Substitutions in a minibinder against a DinB family protein

The target was a DinB family protein from a Rhodothermaceae bacterium.

Target sequence: MSELERRRGELLDQLNYLLDEIASLRSITSRLHEAQITNTERGPSVKQCYGSIIMRDRNEILPALEKLYRGKRSRAAKEVDWNRRPMEEILTEVEAARQSVIAAAGRLKPQDWTQEVADGMDVYQLLLRASHADADTLREVAQKLYRSHS

Starting minibinder sequence: MEEEEEEFIHIIIEELIDILEKFDEFLEEIEENDDDDDDDDDERERFFIFLKDIFRIAYRLLIRLLIKII

Here is the predicted structure of the unmutated complex.
């Protein structure tokens, strides 16, 4: 396996970790109070954090990847009040959004990964930025859950 | 759960959160300073990927600890 193929596989694994992290959170959702997961004090709520991942995957990443093999898709940005959505629905939606991104990336040929798709970034750089943003968002979730418990 | 064990878990969670926050700030600092470098350095990118893997492992540990006290 070439070095480039290994690096791309490692990046896709990083994006897949979100699914494991969601599964872990699902294991405790029955113990979370609505006030804990909608609290916007000192930053976005837990629901809003996962909402931001959904919006980035659906509105930025997936269209950029699909442009490479089926042309540009128009996607209307829709404002969503994530705090009004059930947490289980949000978790299901973020899983679906990430699975779509990974499936779309899996359809790409090796040469597609170096094609510019957004703001001077190629596919690899776009997905690397998404992996970094996941980490920041999940750190915020952990902080919110911990603060509201203590 | 024993009160002493729960207090120990709280201490660990607080240290992990603090470490992750400081490390993330460190990575942001490195990325900002890298703006002067147009080199396509594959080794530097692999280092960032490796560090983010460590962050994800630490996050999963955090969630497991939170499960014990929630």
């Amino acid at each position: 396996m070439s070095e480039l193929e290994r690096r791309r596989g490692e990046l896709l694994d990083q994006l897949n970790y979100l699914l494991d992290e969601i599964a872990s959170l699902r294991s405790i959702t029955s113990r979370l109070h609505e006030a804990q997961i909608t609290n916007t004090e000192r930053g976005p709520s837990v629901k809003q954090c996962y909402g931001s991942i959904i919006m980035r995957d659906r509105n930025e990443i997936l269209p950029a990847l699909e442009k490479l093999y089926r042309g540009k898709r128009s996607r209307a940005a829709k404002e969503v009040d994530w705090n009004r959505r059930p947490m289980e629905e949000i978790l299901t939606e973020v899983e679906a959004a990430r699975q779509s991104v990974i499936a779309a990336a899996g359809r790409l040929k090796p040469q597609d990964w170096t094609q510019e798709v957004a703001d001077g970034m190629d596919v690899y750089q776009l997905l690397l930025r998404a992996s970094h943003a996941d980490a920041d968002t999940l750190r915020e979730v952990a902080q919110k859950l911990y603060r509201s418990h203590s | 759960m024993e009160e002493e064990e729960e207090e120990f878990i709280h201490i660990i969670i607080e240290e992990l959160i603090d470490i992750l926050e400081k490390f993330d700030e460190f990575l942001e600092e490195i990325e900002e300073n890298d703006d002067d470098d147009d080199d396509d350095d594959d080794e530097r990118e692999r280092f960032f990927i490796f560090l983010k893997d460590i962050f994800r492992i630490a996050y999963r540990l955090l969630i497991r600890l939170l499960i014990k006290i929630i």

All structures and binding effects described here were computed, not measured, and remain predictions however plausible they seem.

1. The first candidate, D53N/L66K, was predicted to diminish binding relative to the starting design. Both substitutions lay in the binder's second helix, one removing a negative charge and the other replacing a hydrophobic side chain with a positive one. Neither design could be placed reliably on the target, so contacts offered no explanation. The starting design remained the parent.

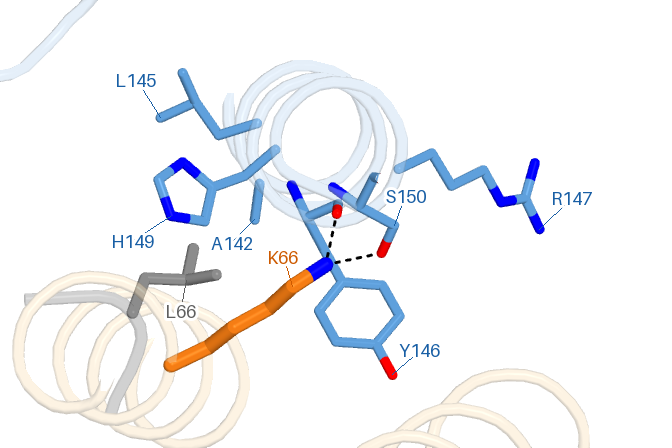
L66K, with the old side chain in gray, the new one in orange, and target residues including A142, L145 and Y146 in blue. The close-ups each come from a single predicted structure, whose polar contacts are dashed; only those that persist from model to model count as bonds in the text.

2. D24S/F55Y, with a substitution in each helix, was predicted to be beneficial and became the parent. The binder now took up a defined position, where its S24 hydrogen-bonded to target D136, and its Y55 lay against target A135 and hydrogen-bonded to that residue's backbone. An aspartate at 24 might have repelled D136, while tyrosine supplied a hydroxyl that phenylalanine lacked. Either change could have been responsible.

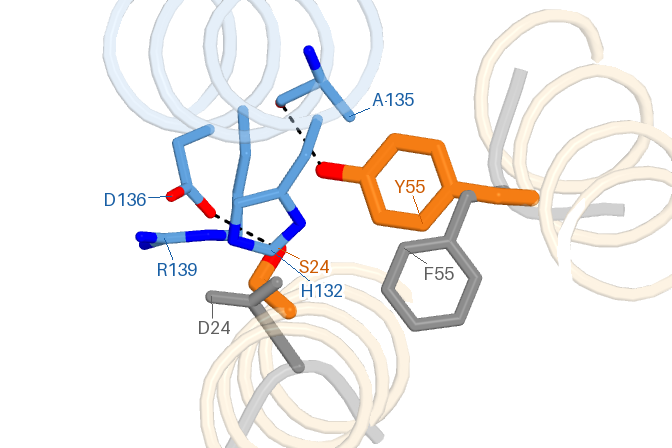
D24S/F55Y with target H132, A135, D136 and R139.

3. Lengthening an acid in the second helix with D42E was predicted to be neutral. Binder D42 had formed a salt bridge with target R7, whereas glutamate found no lasting partner. Elsewhere, the binder gained contacts with target R139 and lost others with Q14 and Y17, changes that may have balanced out. The parent was kept.

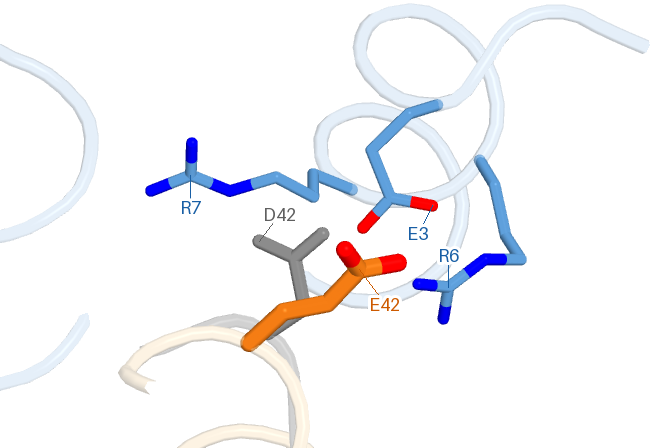
D42E beside target E3, R6 and R7.

4. Y59F, in the second helix, was predicted to strengthen binding and was carried forward. Both rings nestled against target E21, L138 and A142, but phenylalanine gave up the tyrosine's hydrogen bond to the L138 backbone. Binder I63 also gained contact with target S24 and L25, and binder I70 with target I28. Removing the hydroxyl may have suited this largely nonpolar patch and let the helix settle closer.

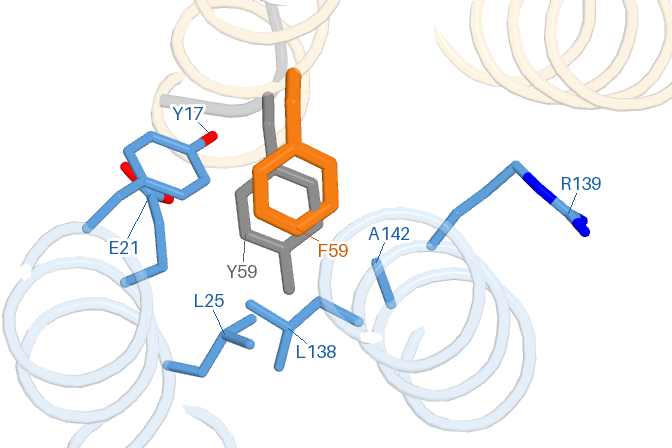
Y59F among target E21, L25, L138, R139 and A142.

5. The candidate E14D left predicted binding essentially unchanged, and the parent stayed. In the first helix, binder E14 had rested on target Y146 and hydrogen-bonded to it, while the shorter aspartate only grazed the ring. That interaction therefore appeared dispensable.

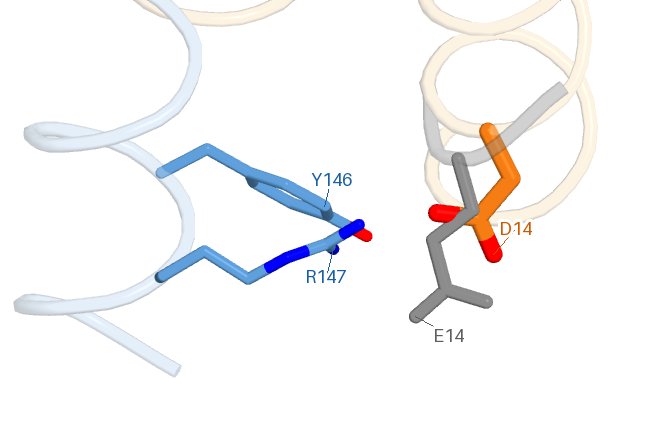
E14D near target Y146 and R147.

6. I13E/R56I was predicted to be strongly deleterious and was discarded. In the parent, I13 of the first helix had leaned on target Y146, and R56 of the second on target Y17. The candidate no longer had a dependable position on the target. Putting a charge into a hydrophobic contact could have been costly, as could losing a long polar side chain at 56, but the effects could not be separated.

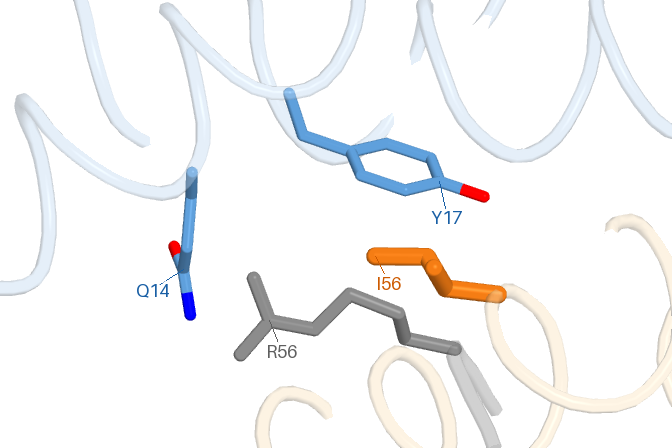
R56I beside target Q14 and Y17.

7. A charge reversal in the second helix, D41K, was computed to be favorable and gave the next parent. The aspartate had made no persistent contact, and the lysine merely brushed target Q125. Elsewhere, binder E31 gained a salt bridge with target R129. The benefit was probably indirect, perhaps from easing repulsion within a very acidic stretch of the binder.

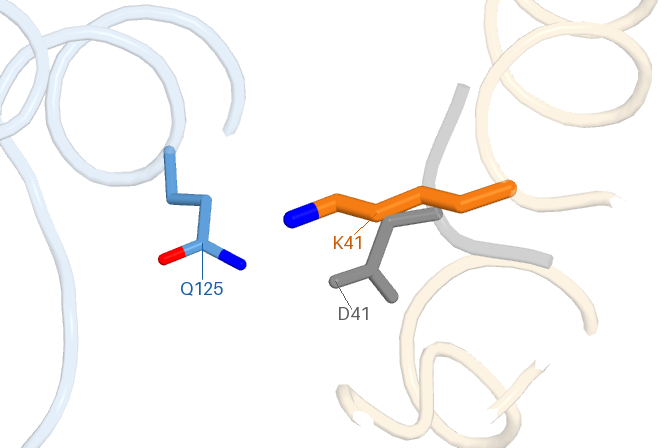
D41K near target Q125.

8. I17F was predicted to boost binding and was retained. From the first helix, isoleucine had touched target Q143 and Y146, and phenylalanine extended this footprint to R139 and A142. The broad ring presumably covered the target helix more fully. Binder Y55 also exchanged its hydrogen bond to the target A135 backbone for one to R139, while binder L20 and E21 lost their packing against that arginine.

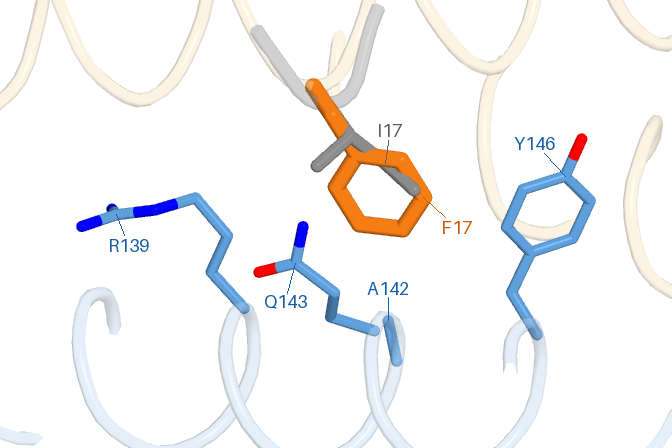
I17F against target R139, A142, Q143 and Y146.

9. Adding an aromatic ring to each helix with E21Y/R56F was predicted to weaken binding, so the parent stood. Binder E21 had hardly reached target R139, whereas tyrosine lay against it and hydrogen-bonded to target Q143. At 56, phenylalanine kept contact with target Y17 and added A135, but forfeited the arginine's hydrogen bonds to target Q14 and its salt bridge with target E21. Those polar losses may have outweighed the added packing, although neither substitution was tested alone.

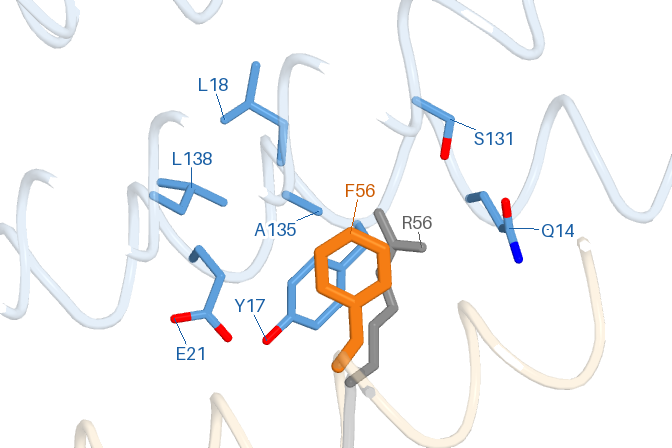
R56F with target Q14, Y17, E21 and A135.

10. E28Q, in the first helix, was predicted to be neutral and was not adopted. Glutamate and glutamine both made only glancing contact with target H132, suggesting that the charge mattered little at this peripheral position.

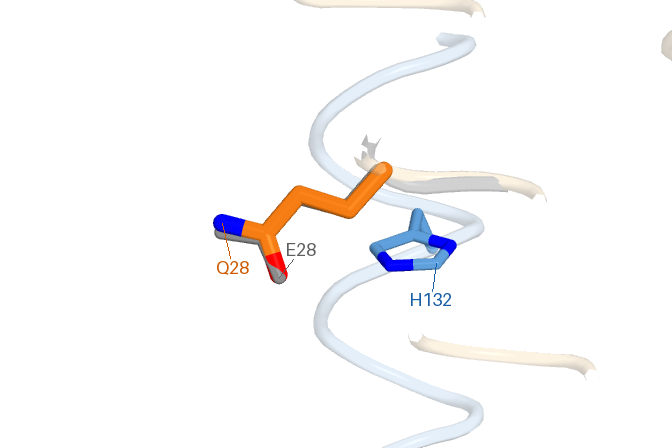
E28Q near target H132.

11. The second-helix pair R56H/I67D was computed to be favorable and became the parent. Histidine lost the arginine's hydrogen bonds to target Q14, but sat against target Y17 and E21 and hydrogen-bonded to the latter. Aspartate at 67 preserved the isoleucine's contact with target I28 and backbone hydrogen bond to R31, while adding a hydrogen bond to target S27 and a salt bridge with R31. Binder D53 also gained a hydrogen bond to target Y17. Both new side chains had suitable polar partners, so the gain could have come from either.

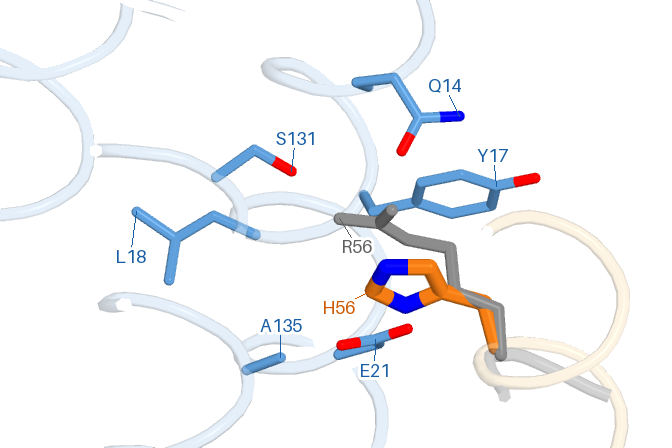
R56H with target Q14, Y17 and E21.

12. With F48M/K52S, both in the second helix, predicted binding stayed about level, and the parent was kept. Methionine took over the phenylalanine's contact with target L128. Serine lost the lysine's packing against target Q14 and L128 and its hydrogen bond to S131, but hydrogen-bonded to Q14 instead. New contacts elsewhere, including a salt bridge between binder K41 and target D122, may have offset the losses.

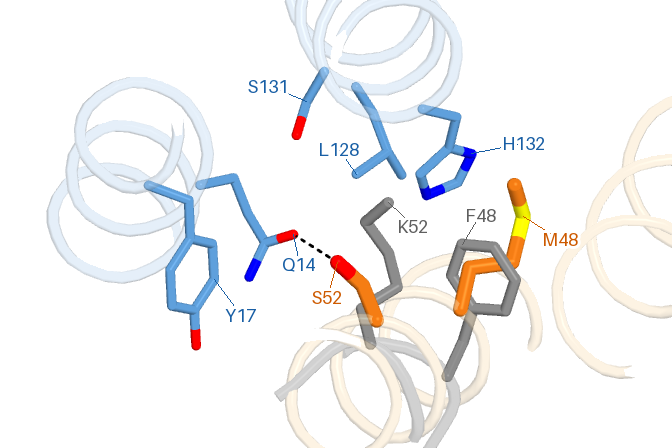
F48M/K52S with target Q14, L128 and S131.

13. E28S made no appreciable difference to predicted binding and was left behind. Like glutamate, serine scarcely reached target H132, though binder L27 and E31 gained contacts with that histidine. Together with the glutamine variant, this suggested that position 28 tolerated polar side chains of different sizes.

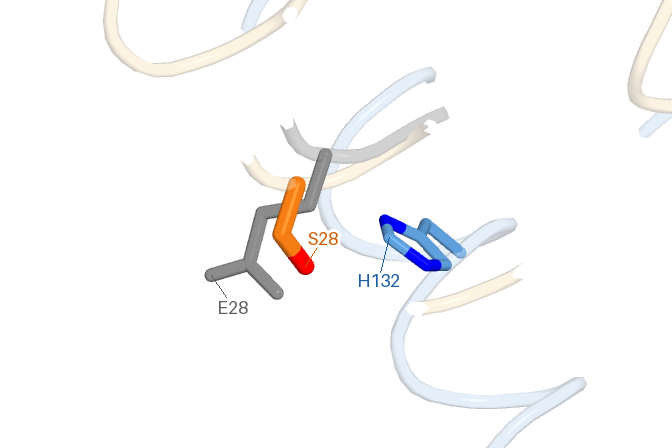
E28S near target H132.

14. S24N, in the first helix, was predicted to be neutral, leaving the parent in place. Serine had hydrogen-bonded to target H132 and D136, and asparagine kept only the bond to H132. An uncharged polar side chain seemed sufficient here, even without the bond to D136.

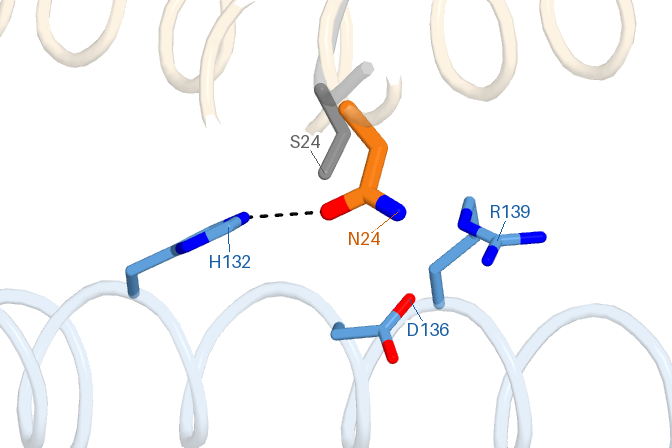
S24N with target H132, D136 and R139.

15. The candidate F59I/R60S was computed to be neither favorable nor unfavorable and was not taken further. In the second helix, isoleucine held on to target L138 and R139 and exchanged the phenylalanine's contacts with target E21 and A142 for one with A135. Position 60 stayed at the fringe, with arginine skimming target D20 and S24 and serine skimming target E21. The patch around L138 apparently accepted an aliphatic side chain too, at least in this pairing.

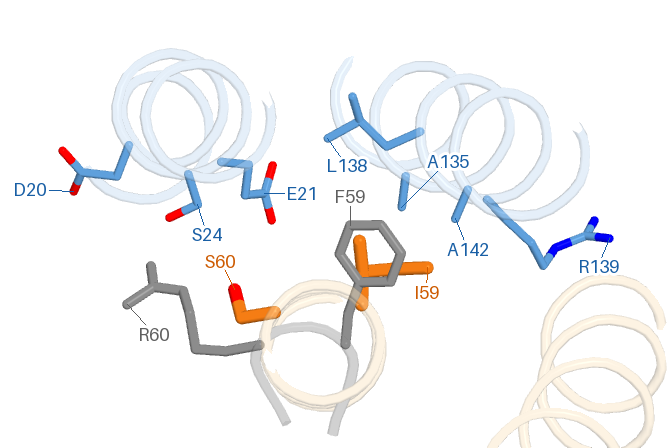
F59I/R60S with target D20, E21, A135, L138, R139 and A142.

16. K52R/H56L, in the second helix, was predicted to be deleterious and was dropped. Arginine kept the lysine's contacts with target Q14 and S131, traded L128 for A135, and added a salt bridge with target E21. Leucine still rested on target Y17 and E21 but could not replace the histidine's hydrogen bond to that glutamate. The result fitted a preference for a polar side chain at 56, though the arginine could also have contributed.

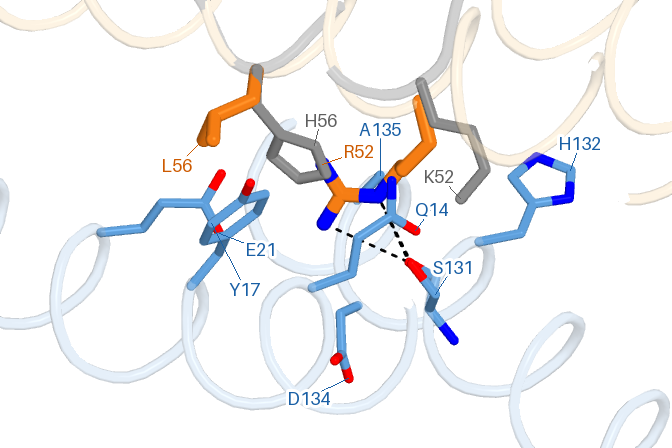
K52R/H56L with target Q14, Y17, E21, S131 and A135.

The best design was the candidate from trial 11, carrying I17F/D24S/D41K/F55Y/R56H/Y59F/I67D. It was predicted to bind far better than the starting design, with a confidently modelled interface.

Final sequence: MEEEEEEFIHIIIEELFDILEKFSEFLEEIEENDDDDDDDKDERERFFIFLKDIYHIAFRLLIRLLDKII

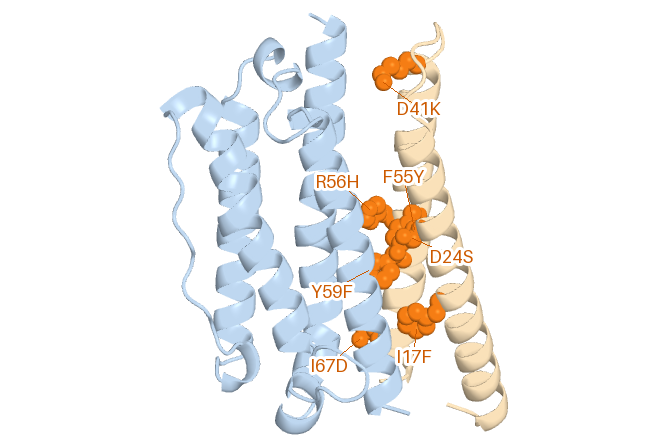
The final complex, with the target in pale blue, the binder in pale orange, and side chains that differ from the start as orange spheres.

Against this target, the predictions favored a hydrophobic face spanning both binder helices. Its clearest supports were phenylalanine at 17, covering target R139, A142, Q143 and Y146, and a nonpolar side chain at 59 against target L138, where phenylalanine did better than tyrosine. Binder I13, L66 and I69 gathered around target Y146, while binder I63 and I70 reached target L25 and I28, respectively.

Around that face, the favored designs matched polar target residues with polar partners. They had serine or asparagine at 24 for H132, tyrosine at 55 for R139, histidine at 56 for target E21, and aspartate at 67 for S27 and R31, although the benefits at these positions arose only in pairs. Lysine was preferred to aspartate at 41, and positions 14, 28 and 42 tolerated the polar replacements tried.

The predictions argued against purely hydrophobic side chains at 56, and more tentatively against charges at 13 or 66, with the caution that each was tested alongside another substitution. Added contacts alone did not ensure better predicted binding, particularly when existing hydrogen bonds at 56 were lost.